# Substitutions in a nanobody designed against HigA

The target is HigA from Ferrimonas sediminicola, an antitoxin and helix-turn-helix transcriptional regulator, possibly represented here by a single domain. The site is a mostly helical surface of acidic and hydrophobic side chains, together with the loop at the C terminus. All structures, and all gains or losses of binding described here, come from computation rather than measurement.

Target sequence: MKHMNTESITTLESAIEQFPFICEIRTPEEHEKALILMDQLTDDYDVNLAIIDILWPTIERYEKSAPELTKFNDELAKLNRGIE

Starting nanobody (VHH) sequence: QVQLVESGGGLVQAGGSLRLSCAASGRTRAANYMGWFRQAPGKEREFVAAIDRSGGDTYYADSVKGRFTISRDNAKNTVYLQMNSLKPEDTAVYYCAAAYTMYRLRVDPEKIKYWGQGTQVTVSS

Backbone model:
Amino acid sequence: MKHMNTESITTLESAIEQFPFICEIRTPEEHEKALILMDQLTDDYDVNLAIIDILWPTIERYEKSAPELTKFNDELAKLNRGIE
Amino acid sequence: QVQLVESGGGLVQAGGSLRLSCAASGRTRAANYMGWFRQAPGKEREFVAAIDRSGGDTYYADSVKGRFTISRDNAKNTVYLQMNSLKPEDTAVYYCAAAYTMYRLRVDPEKIKYWGQGTQVTVSS
Repeated sequence: MKHMNTESITTLESAIEQFPFICEIRTPEEHEKALILMDQLTDDYDVNLAIIDILWPTIERYEKSAPELTKFNDELAKLNRGIE
Repeated sequence: QVQLVESGGGLVQAGGSLRLSCAASGRTRAANYMGWFRQAPGKEREFVAAIDRSGGDTYYADSVKGRFTISRDNAKNTVYLQMNSLKPEDTAVYYCAAAYTMYRLRVDPEKIKYWGQGTQVTVSS
């Protein structure tokens, strides 16, 4: 593999700018966009596997730590059998 | 694409036990969380239990906690629901589901794409 050409790098940068939440979700609005995108990607799972593998951990990371999901995460902890 | 196939339903007397299985095939990454729902006649489908891919986290509805145990065999891509101390109230069609996160299972179950066909559990008094 030689150097990646400038056009390929520019294309990757443009895609990241259009979908900044793929690597990190920062707001509830980005979370909703990520869920919509995941729904679309799973319509053709084989073609989109590489993106799916990046996006689902990003979604899970946000859902486990997001301030507006504190009640949801507290309720999940009550459902978890780990201490009973 | 993930395909889910349930088995193990049947008729059992109250106080008895039953073990449900859900075999997953295809793209098993879509089954990062697998769970069970149930729907009794005339009622809404309700969450029963769920397990993460590692098997380290398990989740149970209050109505089944202490009686049901969810477990996972990743070598077979199969999830089990061991149901003990069964009550007539447990009578329902039990559905296996798979999702990427617990948020999908608990908050947006209507958007879950991967469901099994359902297996009937009937508990007689």

Numbering is sequential along each chain and follows no antibody scheme. Substitutions are always in the binder. Each mutant is compared with the parent, meaning the best design up to that point.

## CDR1 and CDR3 on the helices

In Arg27Tyr + Tyr103Lys, the original CDR1 arginine lies against target Tyr45 and forms a salt bridge with Asp46, while the CDR3 tyrosine sits among target His31, Leu35, Glu63, Leu69 and Phe72. Scoring places the mutant below the parent in predicted binding. No reliable pose emerges, so the new contacts are unknown. Lysine may suit the largely hydrophobic pocket poorly, but either substitution could be responsible.

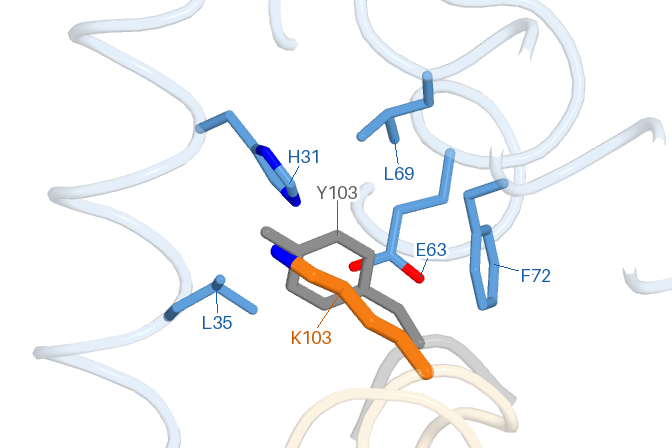
Tyr103Lys beside His31, Leu35, Glu63, Leu69 and Phe72, with the old side chain gray, the new one orange and target residues blue. Each close-up shows one of several predicted models, with close polar atoms joined by dashes; the discussion ignores those that don't recur across predictions.

Asn32Arg + Arg106Tyr replaces a CDR1 asparagine resting on target Trp56 and a CDR3 arginine resting on target Phe72 and Leu79. With both in place, predicted binding rises, and this mutant becomes the parent. Arg32 keeps the Trp56 contact and forms a salt bridge with target Glu60, which loses its hydrogen bond to binder Tyr33. Tyr106 lies against Leu79. Pairing a cation with an acid and putting a ring on hydrophobic surface could both help.

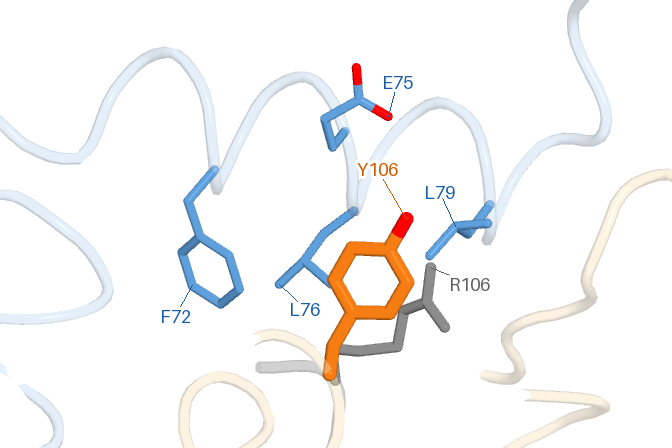
Arg106Tyr with target Phe72, Glu75, Leu76 and Leu79.

Asp57Thr + Tyr103Ser alters a CDR2 residue that grazes target Asn80, and the tyrosine contacting target His31, Leu35, Glu63 and Phe72. The modelled mutant appears to underperform the parent. Thr57 still only grazes Asn80. Ser103 hydrogen-bonds to Glu63 and touches Phe72 but no longer reaches His31 or Leu35, so an underfilled pocket is a likely cause.

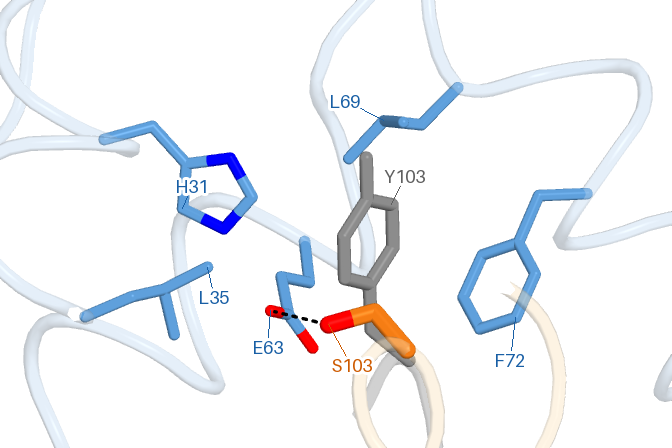
Tyr103Ser with target His31, Leu35, Glu63, Leu69 and Phe72.

Arg27Ile + Tyr103Phe removes the arginine that meets target Tyr45 and Asp46, and the hydroxyl of the pocket tyrosine. Scoring puts its predicted binding about level with the parent, which is kept. Ile27 retains Tyr45 without the salt bridge, and Phe103 holds all the tyrosine's contacts and also reaches target Leu69. The ring seems to matter more than its hydroxyl.

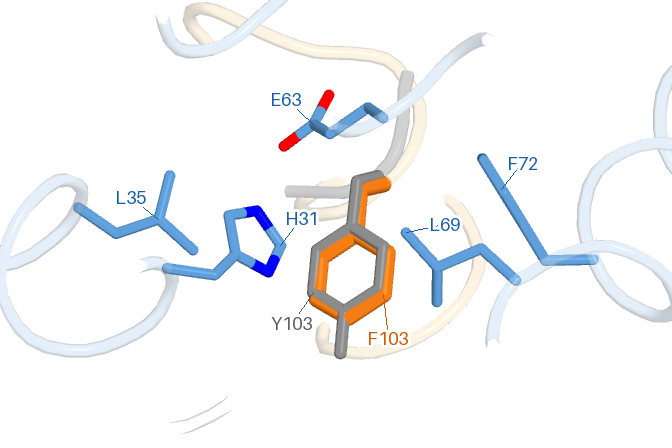
Tyr103Phe with target His31, Leu35, Glu63, Leu69 and Phe72.

Ala30His enlarges a CDR1 residue that touches target Tyr45. With histidine in place, computed binding rises, and the substitution is carried forward. His30 also lies against Tyr45, probably offering more surface than a methyl group. Binder Arg27 moves from Tyr45 and Asp46 to target Asp43, and binder Arg104 gains a salt bridge with target Glu32, so some of the benefit may be indirect.

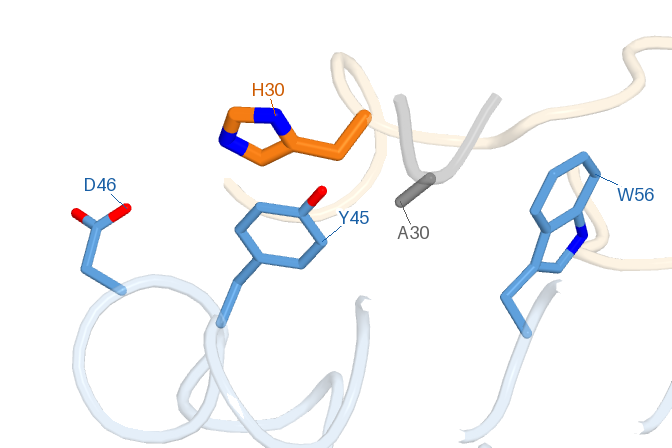
Ala30His with target Tyr45, Asp46 and Trp56.

## CDR2 near the target's C terminus

Asp57Ser removes a charge that lies just within reach of target Asn80 and Ile83. The mutant is predicted to roughly match the parent and is not adopted. Ser57 brushes Asn80, suggesting a peripheral position where the acid contributes little.

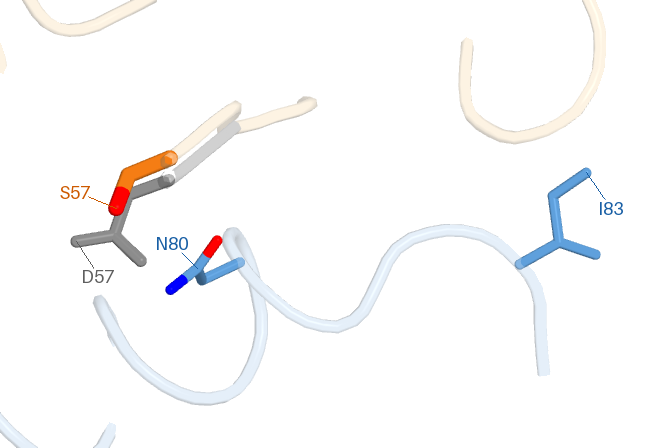
Asp57Ser with target Asn80 and Ile83.

In Tyr59Trp + Pro109Thr, the CDR2 tyrosine covers target Leu76, Leu79 and Asn80, and the CDR3 proline has no lasting target contact. Scoring leaves predicted binding about level, so the parent stands. Trp59 covers the same residues and Thr109 stays off the target. This patch apparently accepts a larger ring without rewarding it.

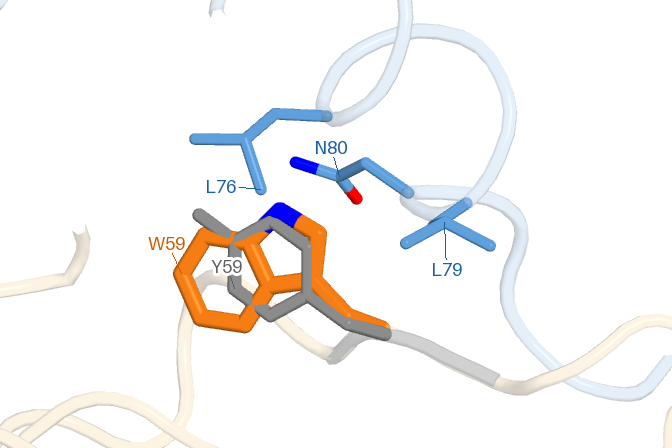
Tyr59Trp with target Leu76, Leu79 and Asn80.

## CDR3 across the central surface

Tyr103Arg changes only the ring seated against target His31, Leu35, Glu63 and Phe72. With arginine in place, predicted binding falls sharply. Arg103 retains just Phe72, and its binder neighbors suffer too: Thr101 loses its hydrogen bond to Glu63, and Arg104 loses target Glu32 and Leu35. Despite the nearby glutamate, a flexible cation seems unable to replace a ring that fills the pocket and may steady the loop.

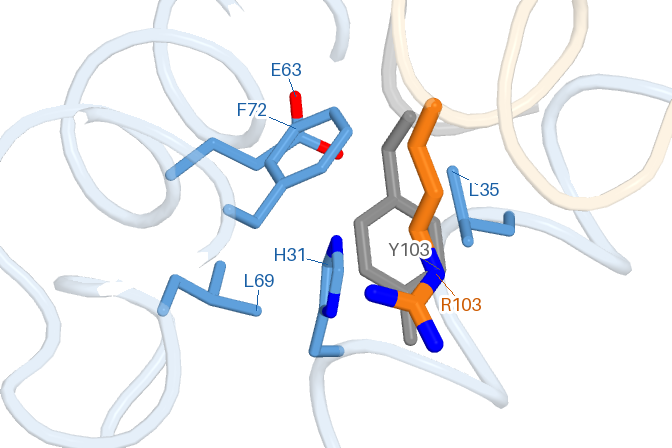
Tyr103Arg with target His31, Leu35, Glu63, Leu69 and Phe72.

Thr101Asn + Met102Trp replaces a threonine hydrogen-bonded to target Glu63 and a methionine touching target Leu76. In the model, the mutant falls far short of the parent. Asn101 makes only glancing contacts. Trp102 reaches target Phe72 as well as Leu76, but binder Tyr60 loses its backbone hydrogen bond with target Leu79. The missing Glu63 bond, the added bulk or both could be at fault.

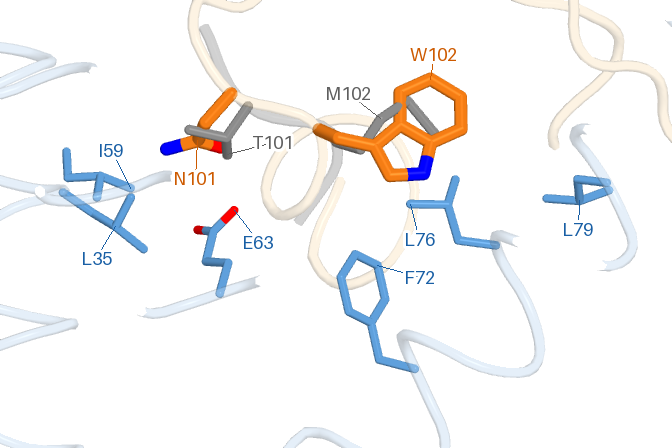
Thr101Asn + Met102Trp with target Leu35, Ile59, Glu63, Phe72, Leu76 and Leu79.

Gly56Val + Arg104Asp alters a CDR2 glycine with no stable target contact, and an arginine that bridges target Glu32 and Asp39 while lying on Leu35. Scoring places it far below the parent in predicted binding. Neither new residue holds a contact, and binder Tyr100, Thr101 and Tyr103 each lose an interaction. An aspartate facing two acids is probably repelled, although Val56 may also contribute.

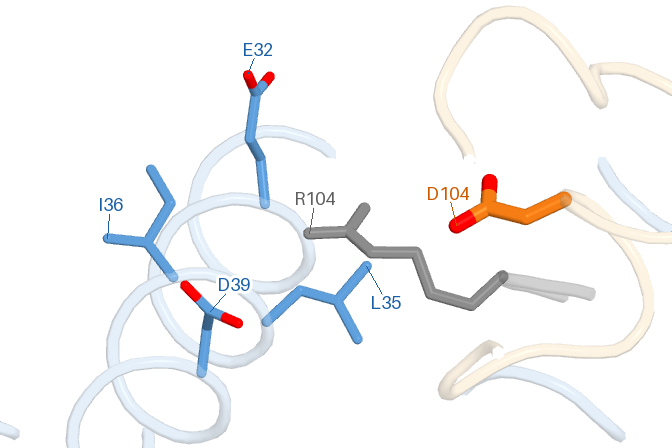
Arg104Asp with target Glu32, Leu35, Ile36 and Asp39.

Arg104Tyr changes the same arginine alone, the partner of target Glu32, Leu35 and Asp39. With tyrosine in place, computed binding drops steeply. Tyr104 still lies on Leu35 and hydrogen-bonds to Asp39, but the salt bridges are gone. Packing and a neutral hydrogen bond seem to be poor replacements for positive charge here.

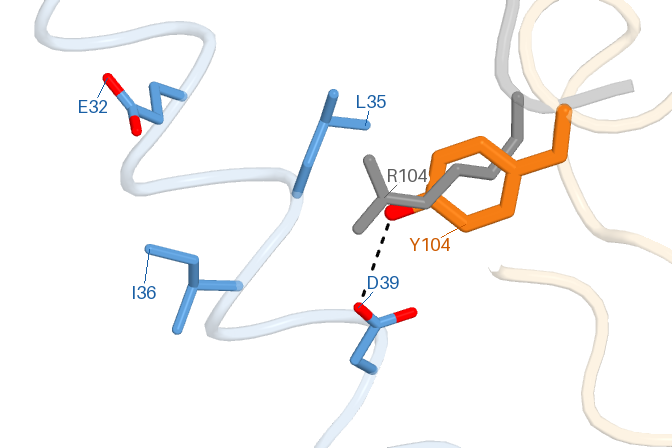
Arg104Tyr with target Glu32, Leu35, Ile36 and Asp39.

In Met102Leu + Ile112Tyr, the methionine touches target Leu76, and the CDR3 isoleucine has no persistent target contact. The mutant is predicted to underperform the parent by a wide margin. Leu102 keeps Leu76 and Tyr112 stays clear of the target, so their own contacts do not explain the drop. Binder Arg104 loses its salt bridge with target Asp39, which may reflect a disturbed loop.

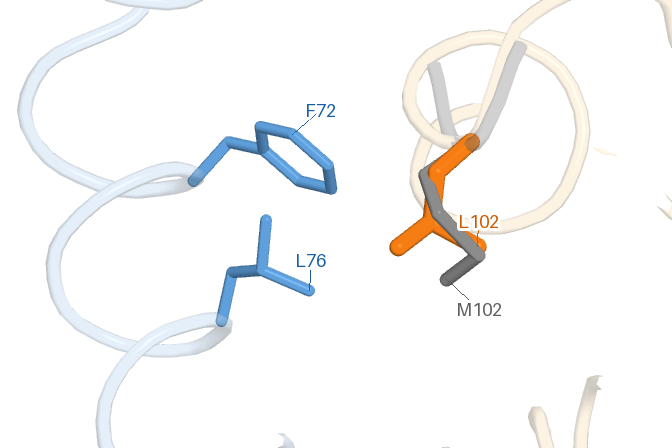
Met102Leu with target Phe72 and Leu76.

Tyr103Asn + Tyr114Val removes the ring that meets target His31, Leu35, Glu63 and Phe72, and another CDR3 tyrosine hydrogen-bonded to target Asp43. Scoring puts predicted binding far below that of the parent. Asn103 keeps only Glu63 and Phe72, and Val114 leaves the target. This agrees with a preference for an aromatic at 103, though the lost Asp43 bond may add to the cost.

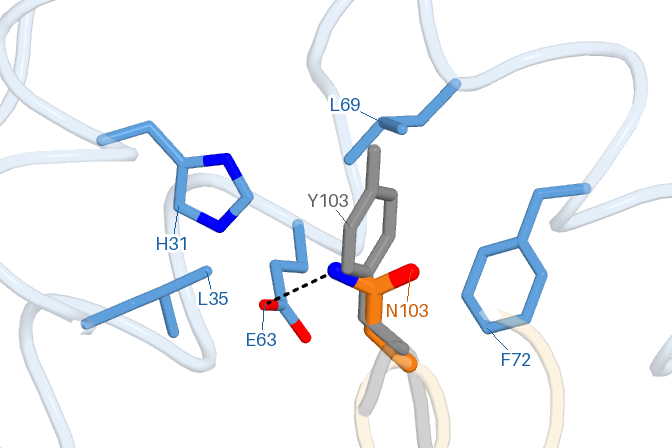
Tyr103Asn with target His31, Leu35, Glu63, Leu69 and Phe72.

Tyr106Asn + Lys113Asn alters two more CDR3 residues. In the current parent, the tyrosine lies across target Phe72, Glu75, Leu76 and Leu79 and hydrogen-bonds to Glu75, while the lysine engages target Asp39 and forms a salt bridge with Asp43. With both asparagines in place, predicted binding falls heavily. Asn106 retains only Phe72, and Asn113 holds nothing. Lost hydrophobic cover and lost charge pairing are both plausible causes.

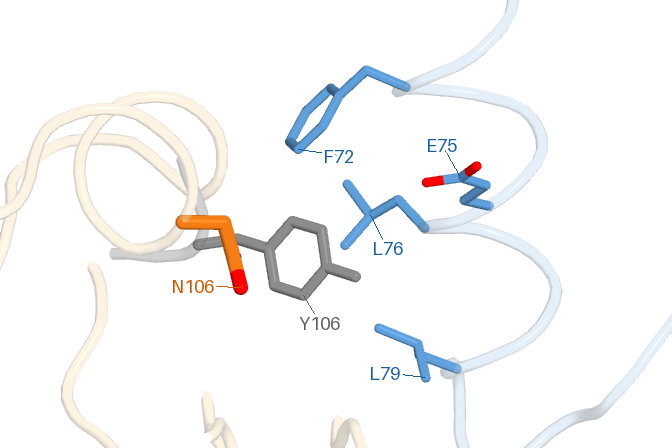
Tyr106Asn with target Phe72, Glu75, Leu76 and Leu79.

In Tyr100Arg + Thr101Val, the tyrosine contacts target Met38, Thr42 and Tyr45 and bonds through its backbone to Trp56, while the threonine bonds to target Glu63. The modelled mutant appears to bind far less well than the parent, and no dependable pose is found. Valine lacks the hydroxyl for the Glu63 bond, but its effect cannot be separated from that of Arg100.

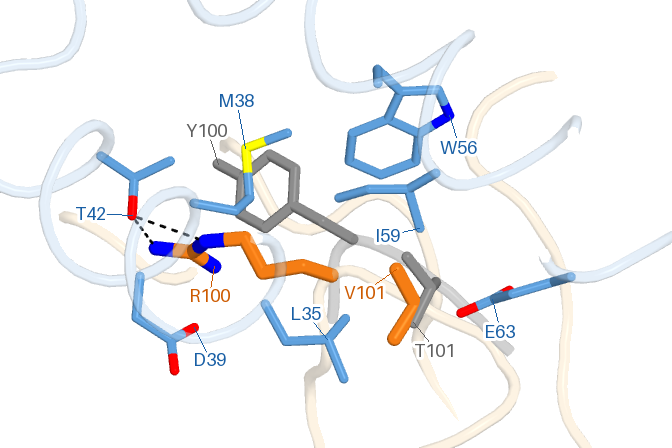
Tyr100Arg + Thr101Val with target Leu35, Met38, Asp39, Thr42, Trp56, Ile59 and Glu63.

Tyr100Asp changes only the ring lying against target Met38, Thr42 and Tyr45. Scoring places it about level with the parent in predicted binding, and it is not adopted. Asp100 loses that packing but keeps the backbone hydrogen bond to target Trp56, while binder Arg27 picks up Thr42. The ring therefore seems dispensable, perhaps because the backbone bond survives and Arg27 compensates.

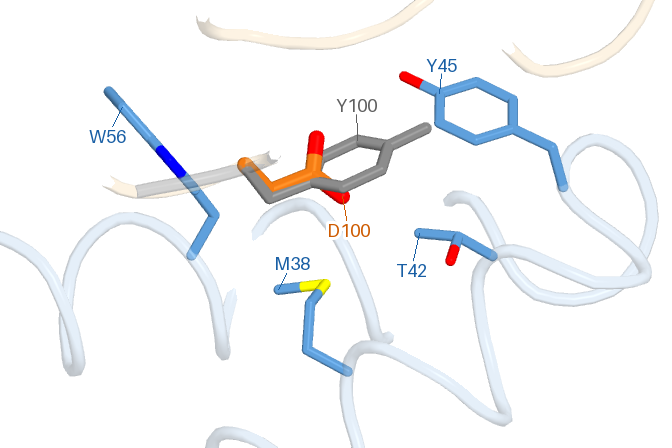
Tyr100Asp with target Met38, Thr42, Tyr45 and Trp56.

## The flanks of the interface

His30Phe + Asp57Ser replaces the histidine on target Tyr45 and the aspartate that skims target Asn80 and Ile83. With the pair in place, predicted binding falls. Phe30 still rests on Tyr45, and Ser57 has no steady partner. Asp57Ser alone is about neutral in this parent, so Phe30 is the likelier cause. The contacts do not show why, though polar histidine may better suit a spot near target Asp46.

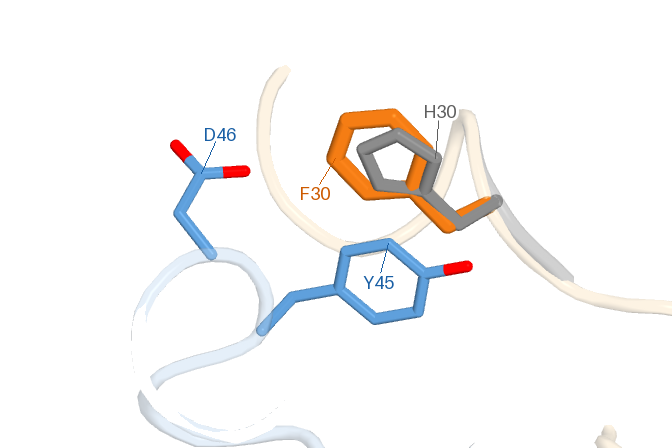
His30Phe with target Tyr45 and Asp46.

Asp57Asn + Tyr59Lys alters that same peripheral aspartate and the ring covering target Leu76, Leu79 and Asn80. The mutant is predicted to bind much more weakly than the parent. Neither new residue keeps a contact, and binder Tyr60 and Lys65 lose hydrogen bonds to the backbone of target Leu79 and Lys78. Since position 57 tolerates serine, losing the ring at 59 is probably the main cost.

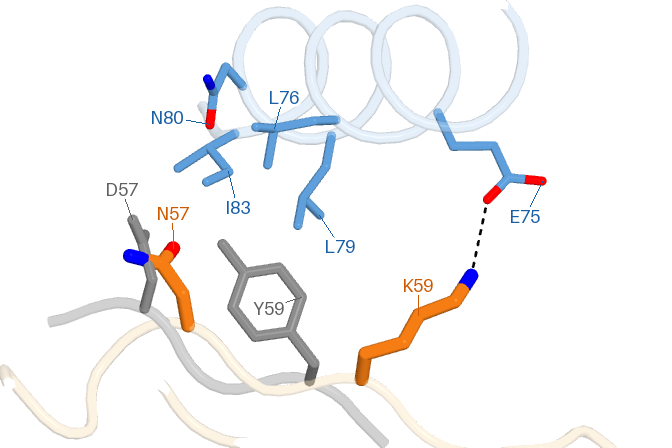
Asp57Asn + Tyr59Lys with target Glu75, Leu76, Leu79, Asn80 and Ile83.

Ala31Leu + Ile112Phe enlarges a CDR1 residue and a CDR3 residue, neither in steady contact with the target. Scoring places it above the parent in predicted binding, and both substitutions are kept. Leu31 stays off the target and Phe112 only brushes target Asp39, but the pose shifts. Binder Arg29 gains target Tyr45 and binder His30 gains Thr42 and Trp56, while some contacts are lost, including the bridge from binder Arg104 to target Glu32. The benefit may come from reseating the loops and cannot be assigned to either substitution.

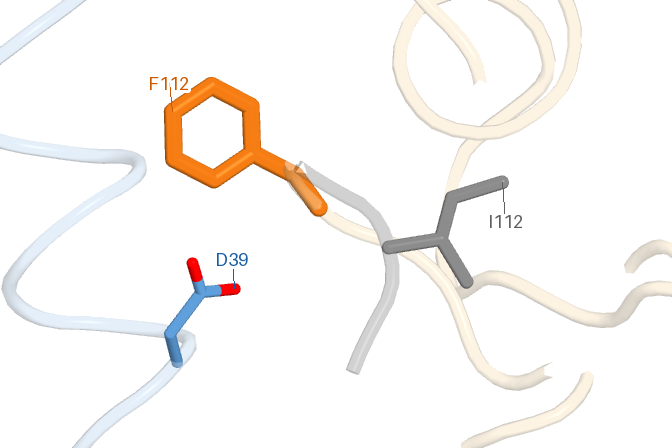
Ile112Phe with target Asp39.

## The whole interface

The best design overall carries Ala30His + Ala31Leu + Asn32Arg + Arg106Tyr + Ile112Phe. It is predicted to bind far better than the starting nanobody, with moderate confidence in the modelled interface.

Final sequence: QVQLVESGGGLVQAGGSLRLSCAASGRTRHLRYMGWFRQAPGKEREFVAAIDRSGGDTYYADSVKGRFTISRDNAKNTVYLQMNSLKPEDTAVYYCAAAYTMYRLYVDPEKFKYWGQGTQVTVSS

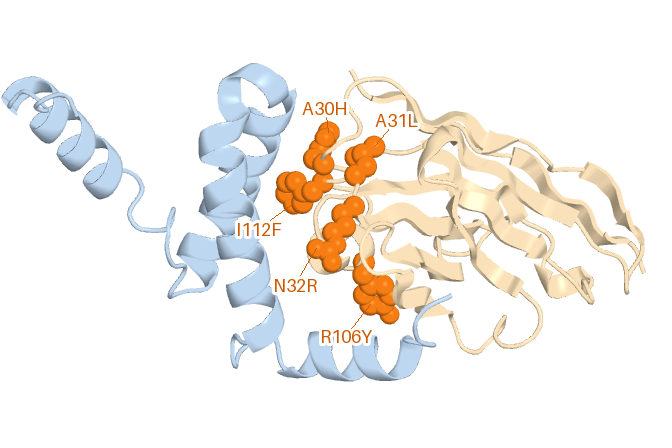
The final complex, with the target pale blue, the binder pale orange and side chains that differ from the start as orange spheres.

At the center, the predictions favor an aromatic at binder position 103, tyrosine or phenylalanine, in the pocket formed by target His31, Leu35, Glu63, Leu69 and Phe72. Beside it they favor arginine at 104, facing target Asp39. These positions have the clearest support, since single substitutions at each cause large predicted losses. Paired substitutions also point toward keeping Thr101 for its hydrogen bond to target Glu63, and Met102 against target Leu76.

Toward the target's C terminus, the models favor rings at binder 59 and 106 over the hydrophobic surface around target Leu79, alongside backbone hydrogen bonds from binder Thr58 and Tyr60. In CDR1, they favor histidine at 30 against target Tyr45. Arg32, which reaches target Trp56 and Glu60, is supported only as part of a pair, as are Leu31 and Phe112.

Binder position 57 tolerates serine and position 100 tolerates aspartate, so a visible contact is not always a necessary one. The predictions argue against small polar or positively charged residues at 103, lysine at 59, phenylalanine at 30, and removing or reversing the charge at 104.